# Improving a nanobody against a GCN5 family acetyltransferase

Target, a GCN5 family acetyltransferase from Pseudomonadota: MPKIIELSTERLRLRQWRASDTEAFALMSSDPRVMEYLLGPMDAVASFAMQERLTQLISDRGWGFWAMELKETQQFIGFTGLHTPIPELPFSPCIEIGWRLAFDHWGKGYASEAAKAALDFGFNTLQLNEIVSFTALPNLRSQAVMQKLGMQRDAQTFMHPKVAEGHLLQEHCLYRLSKPLNAK

Starting design, a nanobody, with residues counted straight along the chain: QVQLAESGGGLVQAGGSLRLSCAASGRTSDIKVMGWFRQAPGKERDFVAGINVGTGYQYYADSVKGRFTITRDNYKNTLYLQMDSLKPEDTAVYYCKGILYIDIDGGDNDVWGQGTLVTVSS

A model of the two together, with the target as the first chain:
Amino acid sequence: MPKIIELSTERLRLRQWRASDTEAFALMSSDPRVMEYLLGPMDAVASFAMQERLTQLISDRGWGFWAMELKETQQFIGFTGLHTPIPELPFSPCIEIGWRLAFDHWGKGYASEAAKAALDFGFNTLQLNEIVSFTALPNLRSQAVMQKLGMQRDAQTFMHPKVAEGHLLQEHCLYRLSKPLNAK
Amino acid sequence: QVQLAESGGGLVQAGGSLRLSCAASGRTSDIKVMGWFRQAPGKERDFVAGINVGTGYQYYADSVKGRFTITRDNYKNTLYLQMDSLKPEDTAVYYCKGILYIDIDGGDNDVWGQGTLVTVSS
Repeated sequence: MPKIIELSTERLRLRQWRASDTEAFALMSSDPRVMEYLLGPMDAVASFAMQERLTQLISDRGWGFWAMELKETQQFIGFTGLHTPIPELPFSPCIEIGWRLAFDHWGKGYASEAAKAALDFGFNTLQLNEIVSFTALPNLRSQAVMQKLGMQRDAQTFMHPKVAEGHLLQEHCLYRLSKPLNAK
Repeated sequence: QVQLAESGGGLVQAGGSLRLSCAASGRTSDIKVMGWFRQAPGKERDFVAGINVGTGYQYYADSVKGRFTITRDNYKNTLYLQMDSLKPEDTAVYYCKGILYIDIDGGDNDVWGQGTLVTVSS
């Protein structure tokens, strides 16, 4: 079994998921504010299934979308990390970075802080040459995080293959970050 | 090509018990998580209980903890909900749900049964 890798930042631990995360993740995933640009809220069975999948991916590879925990309170606040997205995306294969936080923890820089640690891991430990991120065009909040991370917006948008044709969230923007020449 | 069929609903007095079944057919090896939901008339569909098919981990809504038990018989590909100490507020159509694959980039492959009615008389 590969060794599970956990990351640490000033305020956050990026760790393997626990059974105790289930209720908080279900509550976060049912919140329409959190899910506004993600095809709407998830029911509890769907959120449970996603948690189990994310848990298994970390167990299988040693890394993935980690549970985010505040060090001060030991509270689960969301997830951040790296993922291999579906092969149907026009720029696949690739490694994406993503994040999702419970609403009460927005506006505190947690997504950027955790995402920076995940980028450093991807470039320095996994030796990736490029990491991408993508979101629906109206999701300006996530785009702002991508910009703060130094990612550059691709000239082309794409239509997400899992979103129904004509849906207002179908068109996505793509951001890319190449491995820095002076990476650590 | 997974189909779910619920059974075992009916009329029961408050304090009574019922056992619901959800028979899965087709490519049942593709099912990763299963669960029960319920919907009273004019209300939103509410989560009741879920189970991970591989690990057996169970999760319950607060309103049913200690009264309801979710189990699965892997040989029969059947999900059960044992409902004890039933209350009139448990009256609803109960739906079985299966999750075949979770796409973290969006969408999931789920399947729903047609539902079975449970009526709890006061």

Everything below is computed, not measured: the structures are models, and the binding outcomes are predictions made by scoring those modelled interfaces.

## The CDR3 contacts

The first variant is I104T. Against the parent, here the starting design, it likely loses on binding. I104 sits in CDR3, where its side chain packs against M50, L54, F65 and H83 of the target. The model can't place T104 with any confidence, so its new contacts are unknown. A plausible reason for the loss is that threonine is smaller and more polar than isoleucine, a poor trade in a mostly greasy pocket. The parent stays as it was.

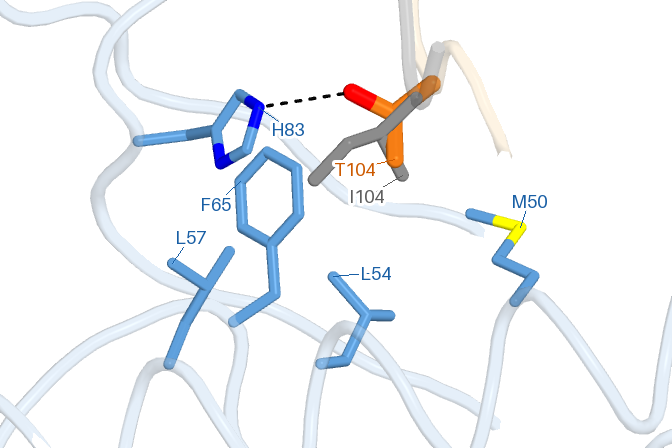
Close-up of I104T, with the old side chain in gray, the new one in orange and target residues M50, L54, L57, F65 and H83 in blue. Dashes in these pictures mark polar contacts in a single prediction; the discussion ignores those that don't recur across predictions.

Next is K97I, also in CDR3. Carrying it, the binder is expected to attach to the target less firmly. In the parent, K97 forms a salt bridge with the target's D43 and packs against its V45. The contacts of I97 aren't reliably resolved, but isoleucine has no charge to offer D43, which probably accounts for the drop. The edit is not kept.

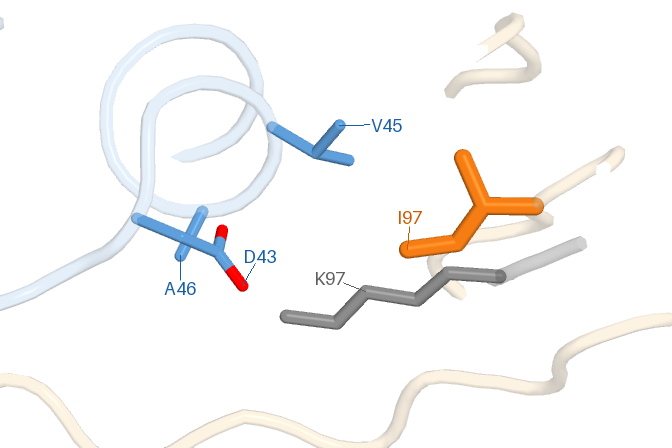
Close-up of K97I, showing the old and new side chains with target residues D43, V45 and A46.

I104Y goes back to the pocket from the first variant with a larger side chain. The model suggests that it leaves affinity for the target lower than before. The parent's I104 touches M50, L54, F65 and H83 on the target; where Y104 settles is unclear. Tyrosine is bulkier than isoleucine and brings a hydroxyl, so my guess is that it is hard to fit in the same space. The parent is unchanged.

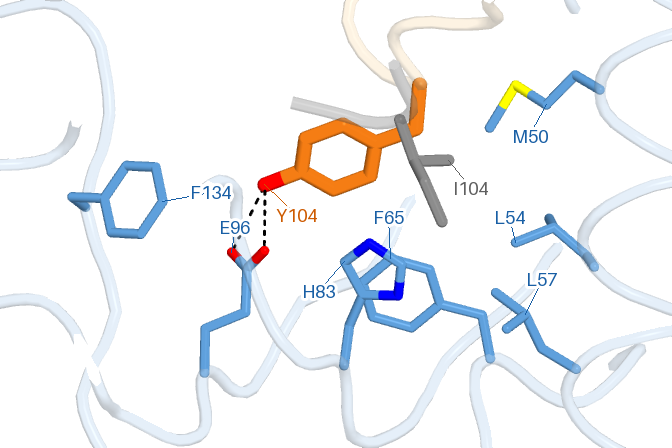
Close-up of I104Y, showing the old and new side chains with target residues M50, L54, L57, F65, H83, E96 and F134.

## CDR1 and the neighboring CDR2 asparagine

V33L is a small edit in CDR1. Introduced into the binder, it gives a predicted affinity that is compromised. V33 packs against F48 and A49, both on a target helix. No trustworthy contacts come out for L33. Both residues are hydrophobic, so polarity isn't the issue; the extra bulk of leucine may be. The parent still has valine here.

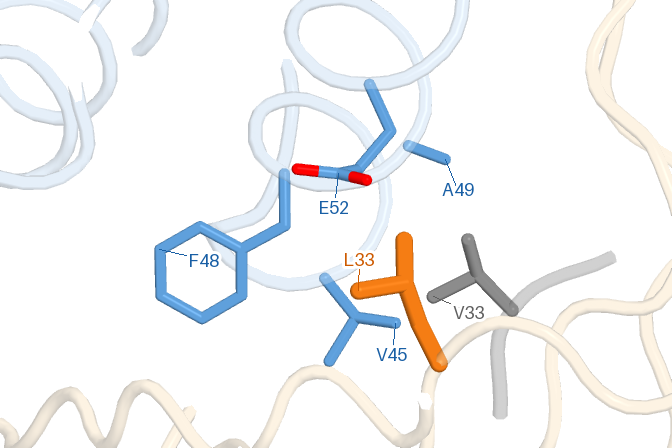
Close-up of V33L, showing the old and new side chains with target residues V45, F48, A49 and E52.

G35N is also in CDR1, and with this edit predicted binding worsens. G35 has no side chain and only grazes the target's V45. The model gives no dependable position for N35. Asparagine puts a polar side chain where there was none, next to a hydrophobic residue, and that is the likely problem. The parent keeps its glycine.

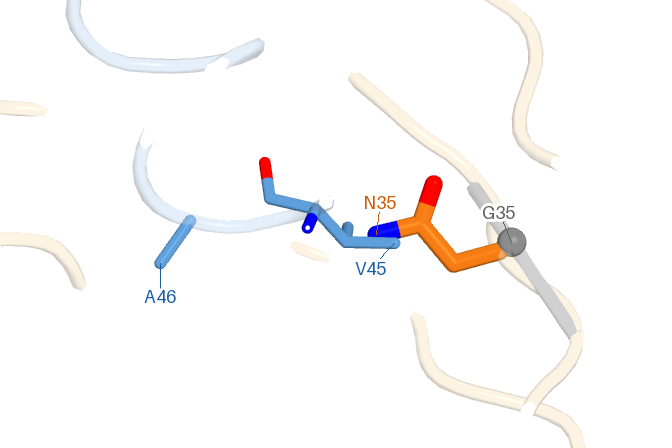
Close-up of G35N, with the variant laid onto the earlier design's pose and target residues V45 and A46 shown.

N52D, in CDR2, changes little in size but adds a negative charge. Against the parent, it likely loses on binding. N52 packs against the target's F48 and hydrogen-bonds to its E52. The contacts of D52 can't be read with confidence, but an aspartate facing a glutamate should be repelled, which fits the result. The edit is dropped.

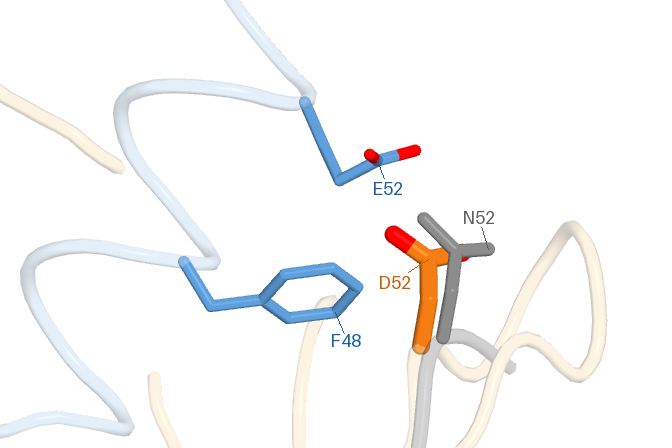
Close-up of N52D, showing the old and new side chains with target residues F48 and E52.

V33R puts a long, charged side chain at the CDR1 position where leucine was tried. Carrying it, the binder should hold the target less firmly. The parent's V33 rests on the target's F48 and A49, while R33 has no well-defined placement in the model. Like leucine, arginine is larger than valine, and it also brings a charge to a hydrophobic contact. Valine stays.

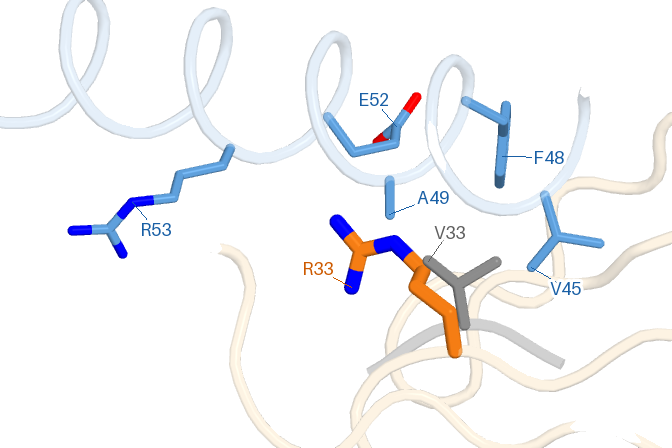
Close-up of V33R, showing the old and new side chains with target residues V45, F48, A49, E52 and R53.

K97P returns to the CDR3 lysine. The model suggests that it leaves affinity for the target lower than before. The parent's salt bridge to the target's D43 and its packing on V45 are at stake, and P97 can't be modelled confidently. Proline is uncharged, as isoleucine was, so the lost pairing with D43 is again the simplest explanation. The parent keeps K97.

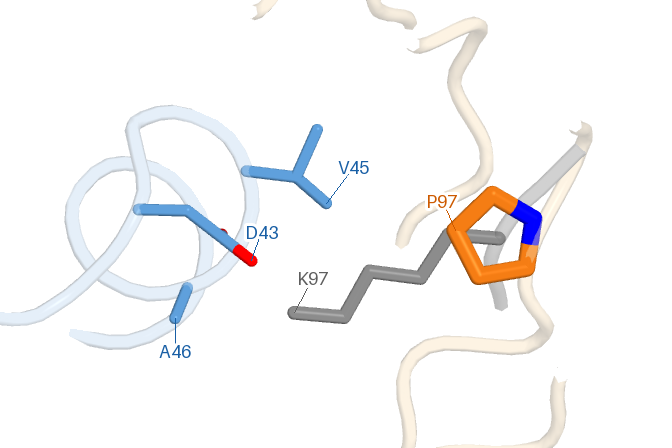
Close-up of K97P, with the variant laid onto the earlier design's pose and target residues D43, V45 and A46 shown.

G35F tests a hydrophobic side chain at the CDR1 glycine. Introduced into the binder, it gives a predicted affinity that is compromised. G35 just brushes the target's V45, and the model doesn't settle on contacts for F35. Phenylalanine is greasy where asparagine was polar, so what the two share is size: there is probably little room here for any side chain that large. The parent is unchanged.

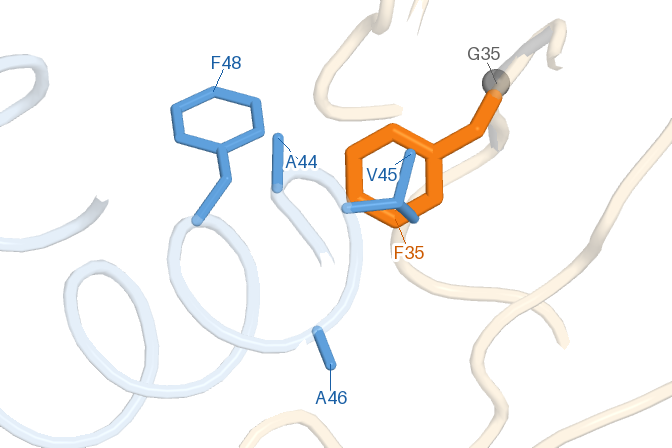
Close-up of G35F, with the variant laid onto the earlier design's pose and target residues A44, V45, A46 and F48 shown.

## The CDR2 contacts

G54R gives a CDR2 glycine a long, positively charged side chain. With it, predicted binding improves by a wide margin. G54 has no steady contact with the target, whereas R54 forms a salt bridge with the target's E52. Opposite charges meeting where nothing was in contact before is a likely source of the gain. G54R is carried forward, and the design that holds it is the new parent.

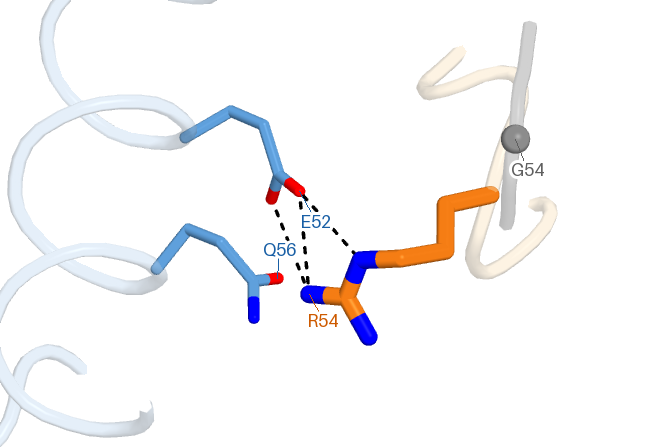
Close-up of G54R, showing the old and new residues with target residues E52 and Q56.

Y59F removes a single hydroxyl from CDR2. Against the new parent, it likely wins on binding. Y59 packs against T22, E23, A26 and A44 of the target; F59 keeps all of these except A26. Nearby, I104 picks up the target's F79 but lets go of L54, and I102 loses R53. These shifts don't clearly explain a gain. One possibility is that the hydroxyl, which has no hydrogen bond to the target in the model, is better left out of a mostly hydrophobic contact. Y59F joins G54R in the parent.

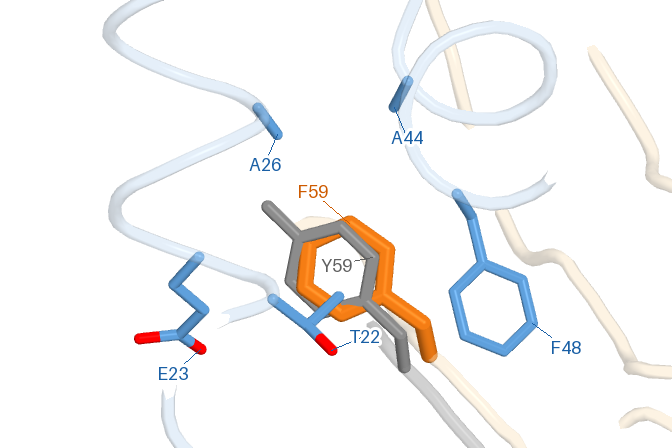
Close-up of Y59F, showing the old and new side chains with target residues T22, E23, A26, A44 and F48.

Y57R is another CDR2 edit. Carrying it, the binder is predicted to attach to the target more firmly. Y57 packs against the target's A19 and F48. R57 keeps both contacts and adds a hydrogen bond to T22 and a salt bridge with E52. There is a cost: R54 gives up its own salt bridge with E52, and F59 loses A44. Even so, an arginine that keeps the old packing and adds polar contacts is a reasonable explanation for the gain. Y57R is carried forward too.

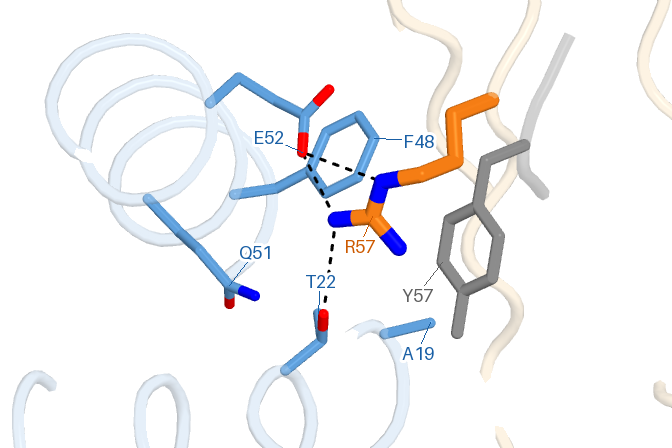
Close-up of Y57R, showing the old and new side chains with target residues A19, T22, F48, Q51 and E52.

## The far end of CDR3, and isoleucine 99

D105F swaps a charged CDR3 residue for an aromatic one. The model suggests that it leaves affinity for the target about where it was. D105 packs against the target's P85 and F134, its backbone hydrogen-bonds to H160, and it sits uncomfortably close to E96, which carries the same charge. F105 instead packs against L38, L39, H160, V163 and H172, with a backbone-to-backbone hydrogen bond to L39. I102 gains M42 and R53, while F59 loses A26. One good set of contacts seems to replace another, and the parent stays.

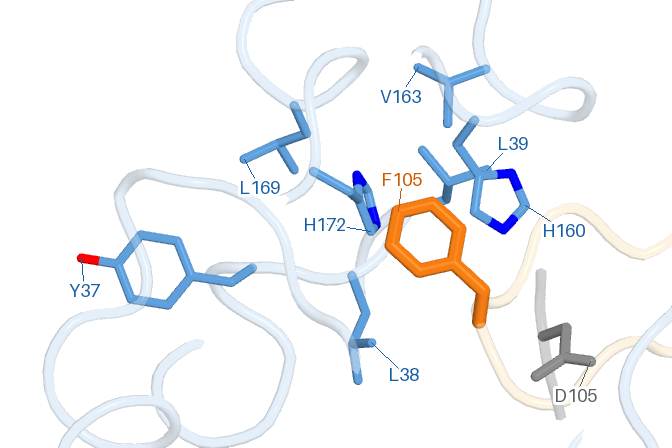
Close-up of D105F, showing the old and new side chains with target residues Y37, L38, L39, H160, V163, L169 and H172.

D105S puts a small, uncharged side chain at the same spot. Introduced into the binder, it gives a predicted affinity that is essentially conserved. D105's contacts with P85, F134 and H160 give way to packing on the target's L39 and a backbone-to-backbone hydrogen bond with it, and I102 again gains M42 and R53. Both edits here remove the like charge near E96, yet neither helps, so that repulsion probably costs little. The parent is kept.

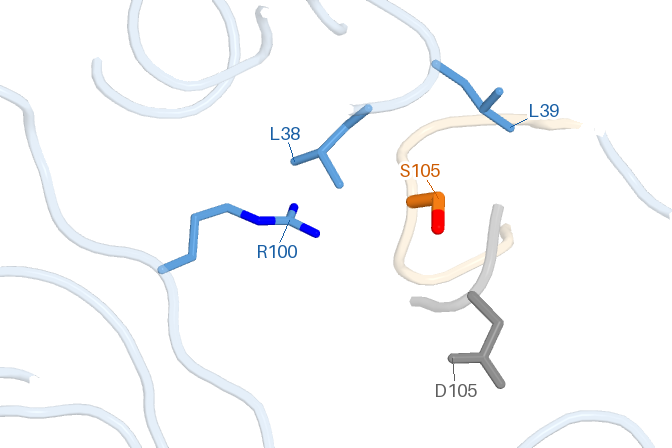
Close-up of D105S, with the old binder laid onto the new pose and target residues L38, L39 and R100 shown.

I99Y changes a CDR3 isoleucine, and with it predicted binding worsens severely. I99 packs against the target's V45 and A49. Y99 keeps both and adds A46, and Y101 gains R53. Elsewhere, F59 loses A26, I102 loses A46 and I104 loses F79. Those losses look too modest to explain so large a drop; the bulk of tyrosine may strain the fit in ways a contact list doesn't show. The parent keeps isoleucine.

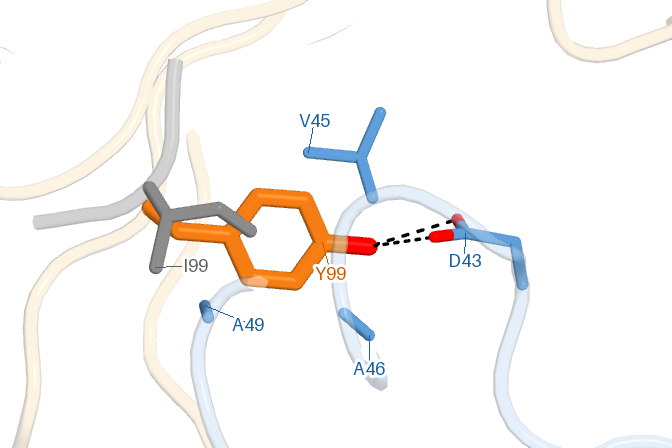
Close-up of I99Y, showing the old and new side chains with target residues D43, V45, A46 and A49.

## Positions 59, 97 and 33

F59V trims the CDR2 aromatic. Against the parent, it likely ties on binding. F59 packs against T22, E23, A26 and F48 of the target, and V59 holds on to F48 alone. Losing that much contact without a predicted penalty suggests the ring itself contributes little, though the contacts don't say what makes up for it. The parent keeps F59.

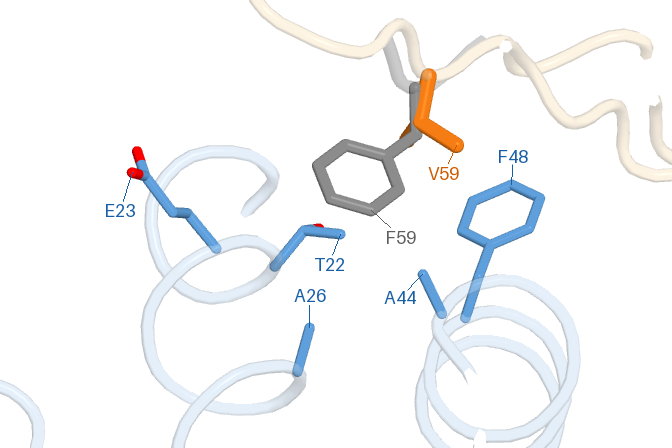
Close-up of F59V, showing the old and new side chains with target residues T22, E23, A26, A44 and F48.

K97S is a third substitution for the CDR3 lysine. Carrying it, the binder is expected to attach to the target less firmly. K97's salt bridge with D43 and its packing on V45 both go, and S97 has no steady contact with the target. I99 gains A46, I102 gains R53 and D105 gains a backbone-to-backbone hydrogen bond with L39, but I104 loses F79. The new contacts evidently don't make up for the missing charge. The parent is unchanged.

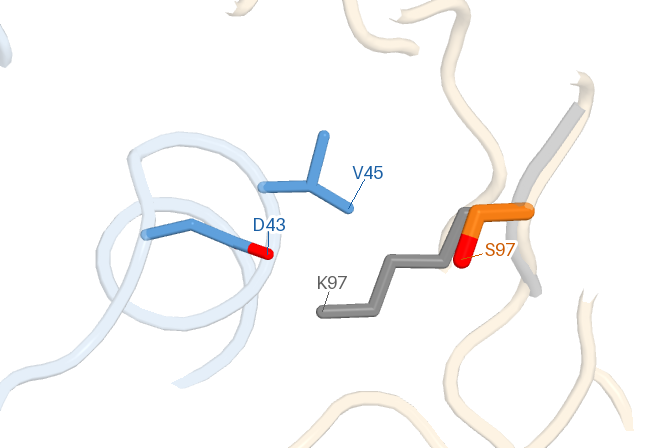
Close-up of K97S, showing the old and new side chains with target residues D43 and V45.

V33L, seen earlier in the starting design, is now made in the improved parent. The model suggests that it leaves affinity for the target far lower than before. V33 still packs against the target's F48 and A49, and L33 again has no reliable placement. The extra size of leucine remains the likeliest cause. Valine stays.

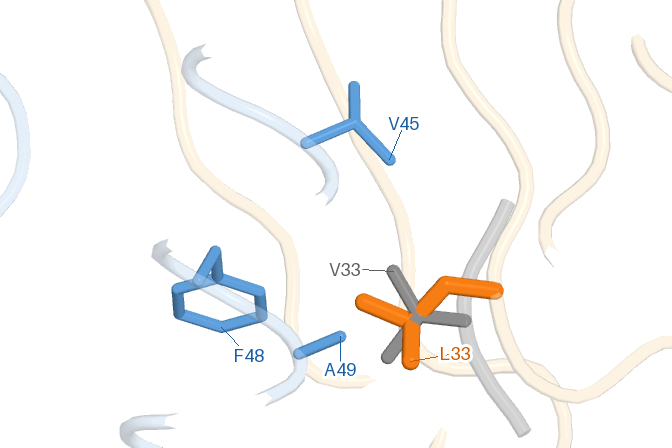
Close-up of V33L in the later parent, showing the old and new side chains with target residues V45, F48 and A49.

The best design overall is therefore the starting nanobody with G54R + Y59F + Y57R, and its predicted binding is far better than the start's: QVQLAESGGGLVQAGGSLRLSCAASGRTSDIKVMGWFRQAPGKERDFVAGINVRTGRQFYADSVKGRFTITRDNYKNTLYLQMDSLKPEDTAVYYCKGILYIDIDGGDNDVWGQGTLVTVSS

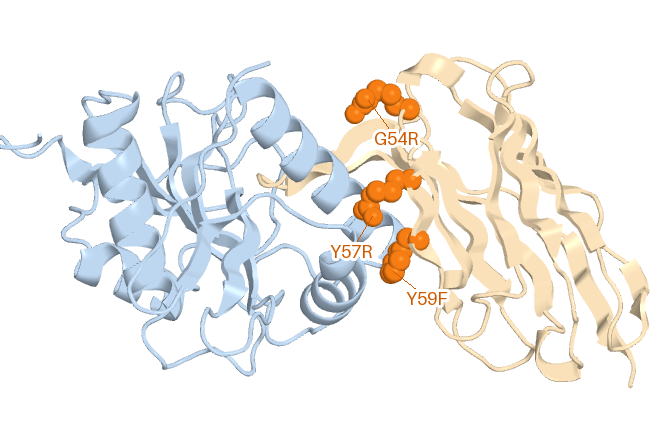
The whole final complex, with the target in pale blue, the binder in pale orange and the side chains that differ from the start as orange spheres.

## What this target wants from a binder

The predictions favor positive charge in CDR2, facing the target's E52. Arginine at 57 pairs with E52 while still packing on A19 and F48. Arginine at 54 first pairs with E52, then hydrogen-bonds to Q56 in the final model. Asparagine suits position 52, where aspartate is predicted to be worse. At 59, phenylalanine is favored over tyrosine, and valine does about as well as phenylalanine.

In CDR3, the predictions favor lysine at 97, opposite D43: isoleucine, proline and serine all lose there. Isoleucine is the best residue tried at 104, where both threonine and tyrosine lose, and at 99, where only tyrosine was tested. Position 105 is tolerant, with aspartate, phenylalanine and serine nearly level.

In CDR1, compact residues are favored: valine at 33 and glycine at 35, since every larger replacement tried is predicted to weaken binding. The things to avoid are extra bulk against the helix around V45, F48 and A49, negative charge near E52, and the loss of the positive charge that meets D43.